Student: The target is the LRR receptor-like serine/threonine-protein kinase GSO1, from asterids.

Target sequence: MLYGSIPTCLGELKSFRRLYLDSNKLESAVPLNLWNLKDLLELNLSLNSLRGSLPSEIKNLEVVNQLDLSQNQFSGDIPSSTGSMQSLVSLFFAHNKFQGSIPESLGNIRSLESLDLSYNNVSGLIPKSLETLNYLQYFEVSHNRLEGEIPVGGRFANFTAQSFLQNYALCSET

Starting minibinder: MTEEIVIYVEEDGDPPLRLVGRMTRAELASLVRALEAQVEGTGLRVEAYREDEGPDEAEWLIESAKAEVAR

This is the structural model for those sequences.
């Protein structure tokens, strides 16, 4: 197992396409230059002890299709710039300390098939913009502080109550 | 020089780190040296191979890159 900080030299090679650092004992914040790996298709940092907030520069992962930050200690808001990553197929942020609202801009990621924000501290509404995600097959927001109406249109008609359990005051219109 | 290189750090079972990307031999040598320093004393090894050739030539690729830079 690797431990300590993510080496900053990993962010210096802009031509990386896939980076897998999952299931280690890495800690500290992600080096800022890692978010500038413009050719990166897949980034897996899951199952570590990484902390800190995601910067707006996450949008610089312009071609990433799979981003897995699950099971860490990431905190702060999910940046609205996350919605600029138009190639995303899978976005896994589960089991962190994310707070604030789910950005409306995630509804701009038309290719998105999997979204998991479960086991965080996100609050506010589930954005109705997510109803436009025609390919969404996996959606999880359980164990958060979400409230208000659950979207009923589009792919949301197919999700079960399991996706929404353990929130503040989520309700269905029916 | 635009070859897809797999760099990994080996431990029992699945490798704990795997990097894939296009890099020059100088970039490969530099990155491998940085990773070797980070895993020094742990028993872990840094390996690399060309994605289209597989891991059989892993040690040879690193040594050839380091020798090229040293010139």
């Amino acid at each position: 197992m690797l431990y300590g900080s993510i080496p900053t030299c990993l962010g210096e090679l802009k031509s990386f396409r896939r980076l897998y650092l999952d299931s280690n004992k890495l800690e500290s914040a992600v080096p800022l230059n890692l978010w500038n790996l413009k050719d990166l298709l897949e980034l897996n940092l899951s199952l570590n002890s990484l902390r800190g907030s995601l910067p707006s520069e996450i949008k610089n992962l312009e071609v990433v299709n799979q981003l897995d930050l699950s099971q860490n200690q990431f905190s702060g808001d999910i940046p609205s710039s996350t919605g600029s990553m138009q190639s995303l197929v899978s976005l896994f942020f589960a089991h962190n300390k994310f707070q604030g609202s789910i950005p409306e801009s995630l509804g701009n990621i038309r290719s998105l098939e999997s979204l998991d924000l479960s086991y965080n501290n996100v609050s506010g509404l589930i954005p109705k913009s997510l109803e436009t995600l025609n390919y969404l097959q996996y959606f999880e927001v359980s164990h958060n502080r979400l409230e208000g109406e659950i979207p009923v249109g589009g792919r949301f008609a197919n999700f079960t109550a399991q996706s929404f359990l353990q929130n503040y005051a989520l309700c269905s219109e029916t | 020089m635009t070859e897809e290189i797999v760099i990994y750090v080996e431990e029992d079972g699945d490798p704990p780190l795997r990097l894939v990307g296009r890099m020059t031999r100088a970039e490969l040598a530099s990155l491998v040296r940085a990773l070797e320093a980070q895993v020094e004393g742990t028993g872990l090894r840094v390996e690399a191979y060309r994605e289209d050739e597989g891991p059989d030539e892993a040690e040879w690729l690193i040594e050839s890159a380091k020798a090229e830079v040293a010139r």

All structures and binding effects here are predictions, not measurements.

Where does the design with E to I at position 11 land relative to the starting template?

Tutor: Below it, in predicted binding. The binder's loop residue E11 hydrogen-bonds to the backbone of target M1. Isoleucine's side chain cannot do that, which may contribute, but this design has no reliable pose to inspect. The template stays.

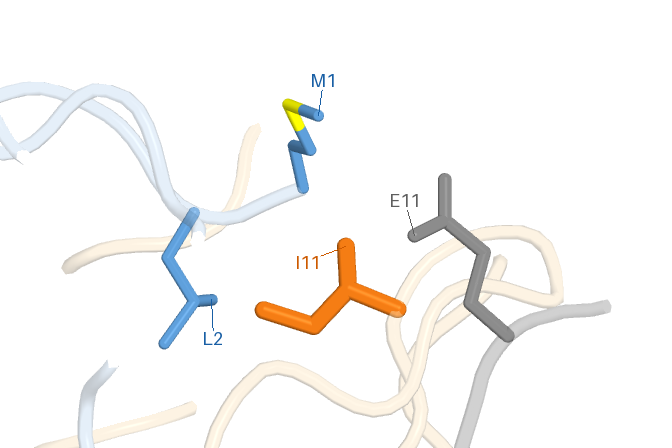
E to I at position 11, overlaid on the template's pose, with the old side chain gray, the new one orange, and target M1 and L2 blue. In every panel, a dashed line is a polar contact in that particular model; the text counts only contacts that most of the models share.

Student: Is L to Y at position 17 expected to increase affinity?

Tutor: No, a decrease is expected. L17, on the binder's second strand, rests against target L2 and L21. With tyrosine, no convincing complex emerges. Its larger ring and polar hydroxyl probably fit this hydrophobic patch poorly, and leucine is kept.

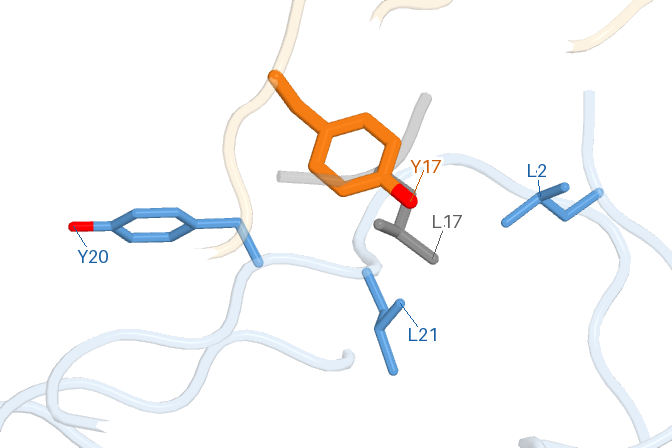
L to Y at position 17, overlaid on the template's pose, with target L2, Y20 and L21.

Student: After L to A at position 19, does the binder bind more or less avidly?

Tutor: More avidly, the predictions suggest. On the second strand, the leucine touches target L10, F16 and L19, while alanine reaches only F16. However, binder L17 now meets target L10, and binder L35 meets target C9. The smaller side chain may let its neighbours settle closer. This design becomes the template.

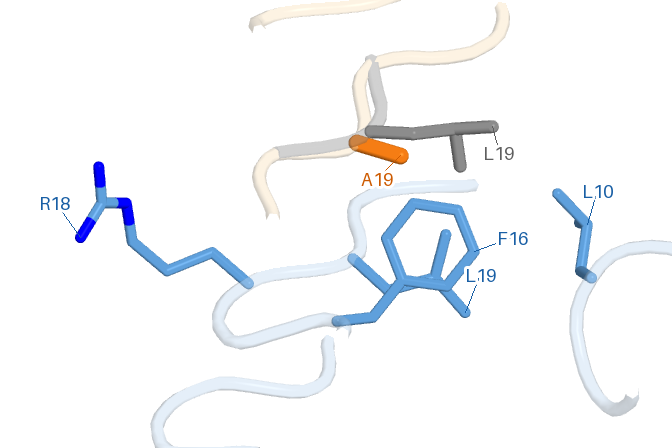
L to A at position 19, with target L10, F16, R18 and L19.

Student: Do E to D at position 11 and R to K at position 18 together make the association less stable?

Tutor: No, computed stability is about the same. The shorter D11 only grazes target M1 and loses the hydrogen bond, so that bond alone is unlikely to explain the isoleucine result. On the second strand, K18 lies against target Y20 and bonds to it backbone to backbone, just as arginine does. Neither replacement is kept.

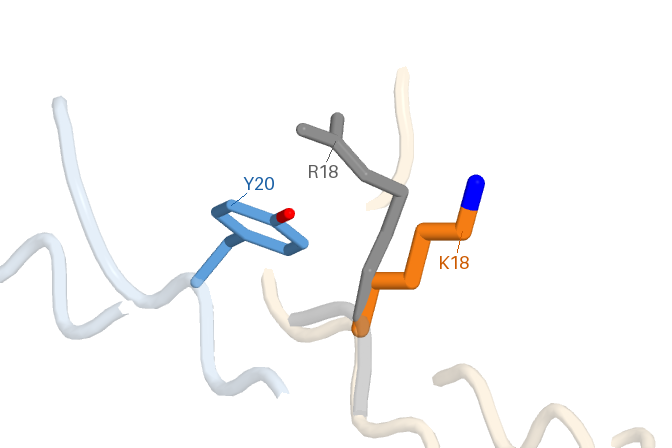
R to K at position 18, with target Y20.

Student: Does R to E at position 22 enhance binding?

Tutor: No, predicted binding is unaltered. The binder's R22, on the second strand, puts a positive charge near target R17. Glutamate instead leans on R17 and forms a salt bridge, preserving the backbone hydrogen bond to target S15. The charges match better, but perhaps competition from water limits the benefit. The template keeps arginine.

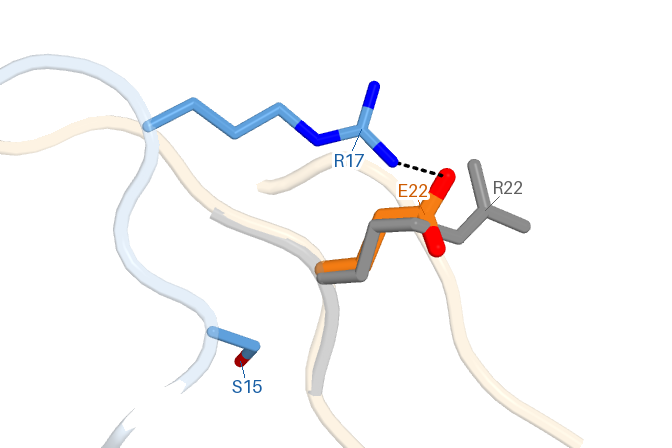
R to E at position 22, with target S15 and R17.

Student: Say we put in L to Y at position 44. Gain, loss, or no real change in binding?

Tutor: No real change is predicted. The binder's loop residue L44 hardly reaches target M1 and L2, whereas tyrosine contacts both and hydrogen-bonds to the M1 backbone. Meanwhile, binder E11 loses its bond to M1 and binder L17 leaves target L10. The gains and losses may cancel, and the template stands.

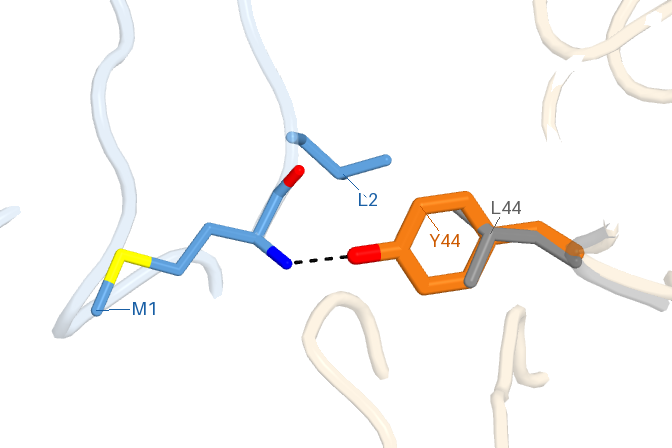
L to Y at position 44, with target M1 and L2.

Student: Where does R to N at position 18 land relative to the template?

Tutor: On par, as modelled. Asparagine keeps both the backbone pairing and the packing with target Y20. Binder A19 picks up target L19, while binder L17 loses target L2. Position 18 seems not to need a positive charge, but the replacement is not carried forward.

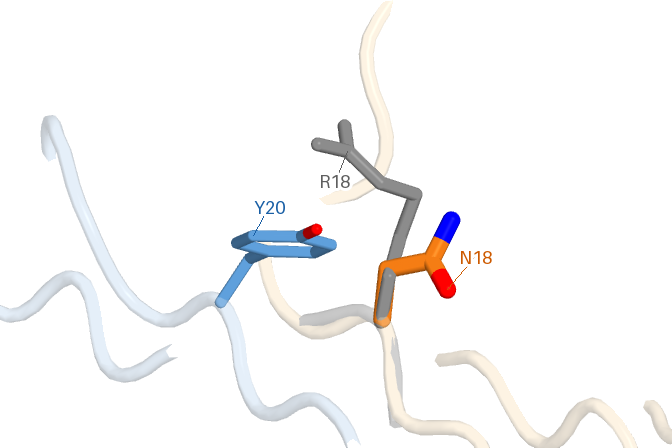
R to N at position 18, with target Y20.

Student: Are A to I at position 34 and L to Q at position 44 together expected to increase affinity?

Tutor: No, a large decrease is expected. Position 34, on the binder's first helix, touches target C9 either way, and Q44 merely brushes target M1. Binder L31 gains target L13, but binder P16, L17 and M23 lose target L2, L10 and L13, respectively. A bulkier residue may displace the helix, or a polar one may unsettle the loop. The effects cannot be separated, and both replacements are dropped.

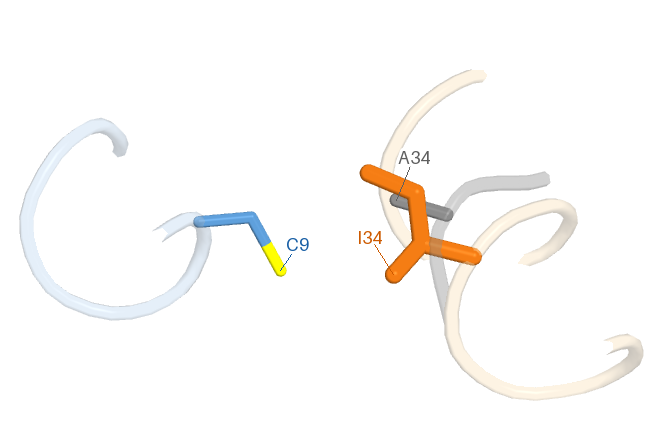
A to I at position 34, with target C9.

Student: After G to V at position 21, is binding more or less avid?

Tutor: Far less avid, by prediction. G21, on the binder's second strand, sits at the edge of contact with target S15, F16 and R17. The valine design cannot be placed reliably on the target. Plausibly there is too little room for a branched side chain. The template is unchanged.

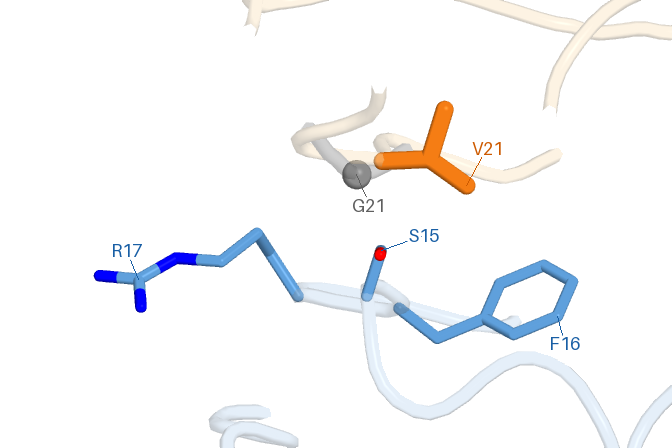
G to V at position 21, with target S15, F16 and R17.

Student: Does Q to W at position 38 make the association less stable?

Tutor: No, the modelled association becomes more stable. Q38, on the binder's first helix, hydrogen-bonds to the backbone of target S5 and touches target P7. Tryptophan gives up that bond but spreads across target L2, P7, L21 and L26. Binder L17 loses target L2, and binder L31 and L35 lose target C9, yet covering this hydrophobic patch with a broad ring apparently outweighs those losses. This is the new template.

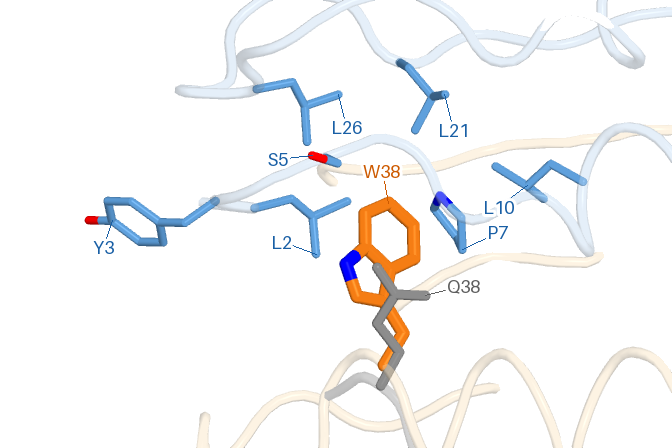
Q to W at position 38, with target L2, Y3, S5, P7, L10, L21 and L26.

Student: Does R to A at position 18 enhance binding?

Tutor: No, computed binding is unaltered. Alanine removes a positive charge near the target's own R18 and retains the backbone bond and contact with target Y20. Binder A19 also gains target L19. The main chain seems to do most of the work at position 18, and the template stays as it is.

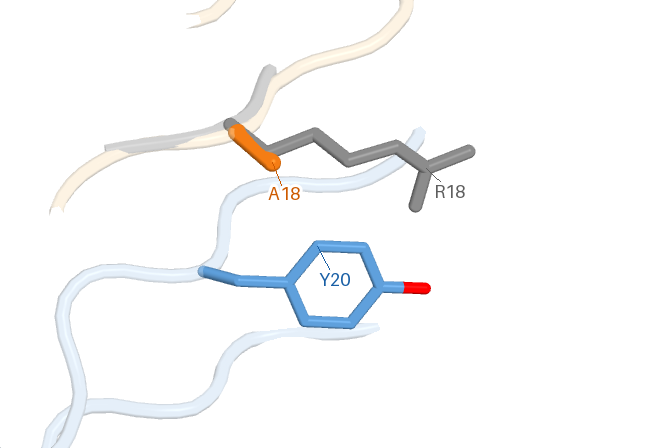
R to A at position 18, with target Y20.

Student: Suppose we introduce R to P at position 18. Gain, loss, or no real change?

Tutor: A large predicted loss. Arginine, lysine, asparagine and alanine all pair with the backbone of target Y20. Proline has no amide hydrogen to donate, and its ring tends to distort strands, so it probably breaks that pairing, though there is no trustworthy pose to confirm it. The replacement is discarded.

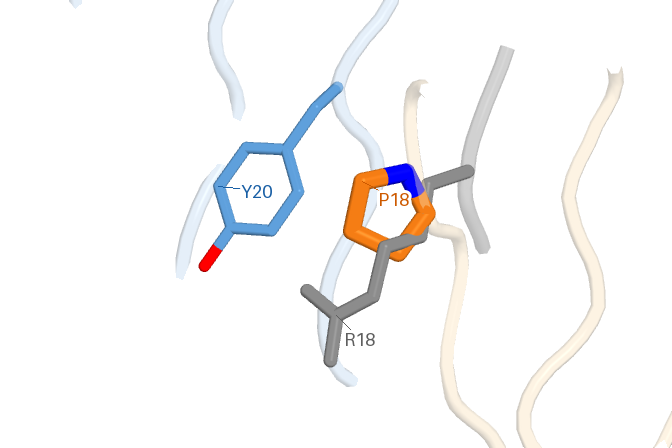
R to P at position 18, with target Y20.

Student: Where does a design with R to M at position 22 and M to Q at position 23 land?

Tutor: Below the template, in the predictions. On the second strand, M22 still bonds to target S15 through its backbone and removes the like charge near target R17. Binder M23 rests on target L13, whereas Q23 meets target F16. Binder L31 gains target L13, and binder L17 loses target L10. A polar amide may suit this hydrophobic surface less well, but neither replacement is seen alone. Neither is kept.

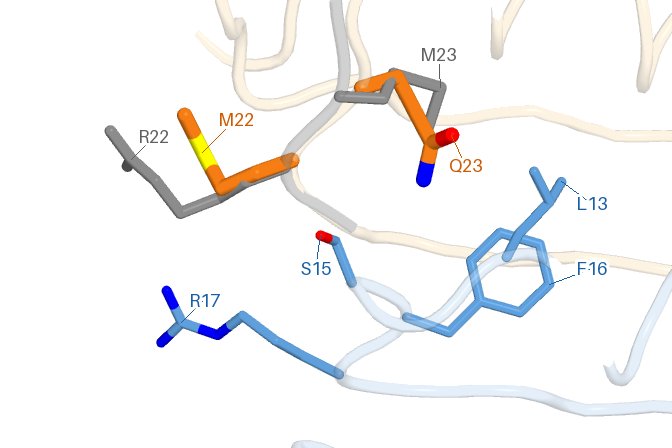
R to M at position 22 and M to Q at position 23, with target L13, S15, F16 and R17.

Student: Are V to I at position 9 and R to E at position 22 expected to increase affinity?

Tutor: Yes, an increase is expected. On the binder's first strand, V9 has no consistent target contact, while the longer isoleucine reaches target L2. E22 again turns a like-charge pairing with target R17 into a salt bridge. Binder L31 regains target C9, and binder L17 loses target L10. Since E22 alone is neutral on an earlier template, I9 or the combination may be responsible. Both enter the template.

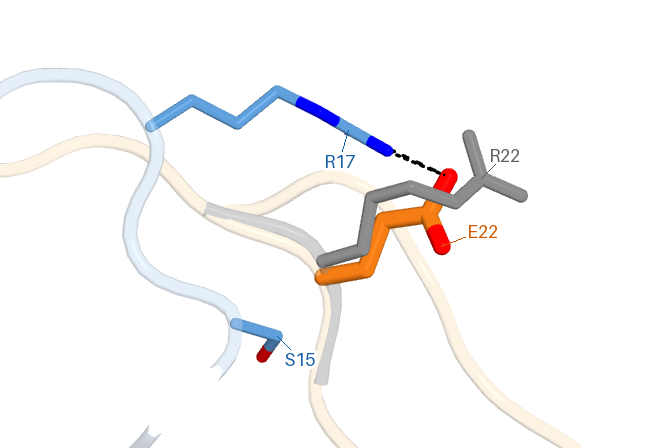
R to E at position 22, with target S15 and R17.

Student: After E to L at position 4 and V to N at position 20, does the binder bind more or less avidly?

Tutor: Apparently neither; modelled binding looks unchanged. On the first strand, L4 forfeits glutamate's salt bridge with target R17. On the second, N20 keeps valine's backbone bonds to target R17 and R18 and adds a hydrogen bond to the latter's backbone. Binder R18 gains a salt bridge with target D22, binder A19 and W38 gain contact with target L19 and L21, respectively, and binder L31 loses target C9. These shifts may balance out, and the template stays.

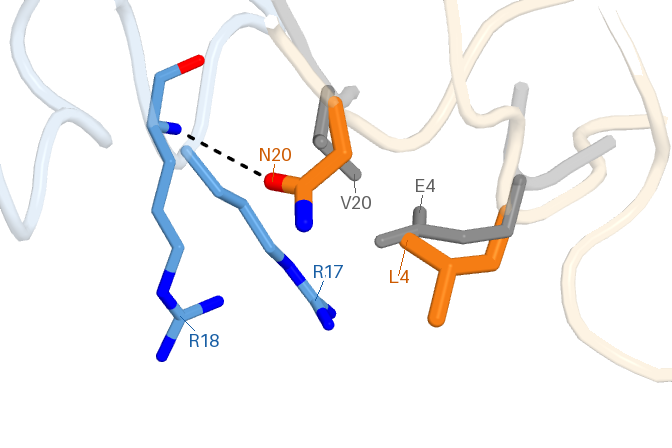
V to N at position 20 and E to L at position 4, with target R17 and R18.

Student: Do R to F at position 18 and G to A at position 21 make the association less stable?

Tutor: No, it is predicted to become more stable. F18 preserves the backbone bond with target Y20 and sets an aromatic side chain against it. A21 nestles against target F16, which glycine scarcely reaches, so a methyl group seems to fit where valine does not. Binder L17, A19 and W38 gain contact with target L10, L19 and L21, respectively, while binder L31 loses target C9. Either replacement or both could account for the gain, and both are kept.

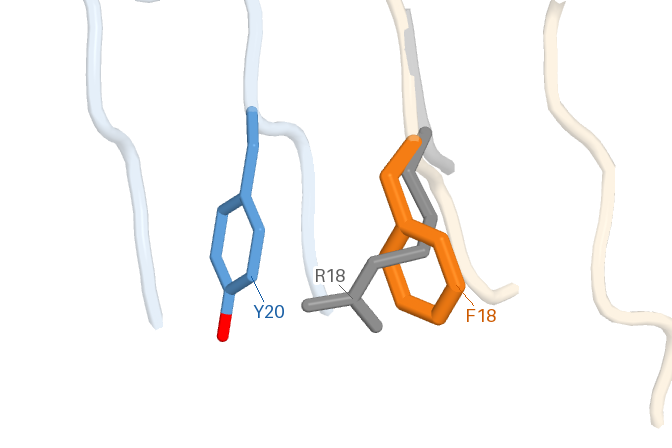
R to F at position 18, with target Y20.

Student: Which design is best overall?

Tutor: This one, carrying I9, F18, A19, A21, E22 and W38. Its predicted binding is far better than the starting design's, and its interface is modelled with confidence.

Final sequence: MTEEIVIYIEEDGDPPLFAVAEMTRAELASLVRALEAWVEGTGLRVEAYREDEGPDEAEWLIESAKAEVAR

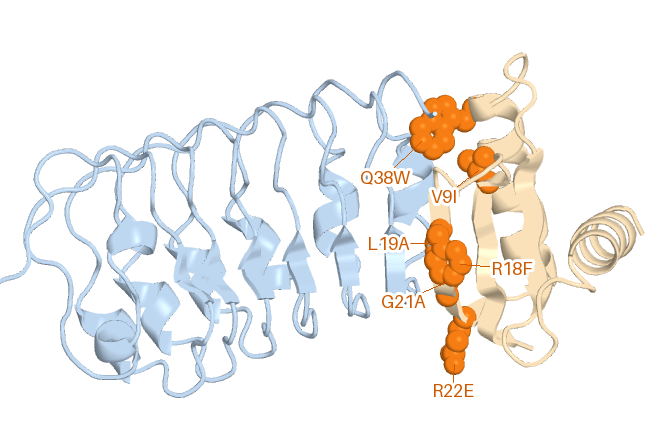
The whole final complex, with the target pale blue, the binder pale orange, and side chains that differ from the start as orange spheres.

Student: What does this target want from a binder?

Tutor: The predictions favor a second strand whose backbone, at positions 18 and 20, pairs with target R17, R18 and Y20. Binder position 18 accepts varied side chains, while 19 and 21, facing target F16, do well with alanine. They also favor hydrophobic cover around that strand: a broad aromatic at 38 over target L2, P7, L21 and L26, leucine at 17, and possibly isoleucine at 9 and methionine at 23. Glutamates at 4 and 22 complement target R17, although neither salt bridge shows a clear benefit by itself.

They disfavor proline at 18, valine at 21, tyrosine at 17 and isoleucine at 11, along with the binder pairs I34 with Q44 and M22 with Q23.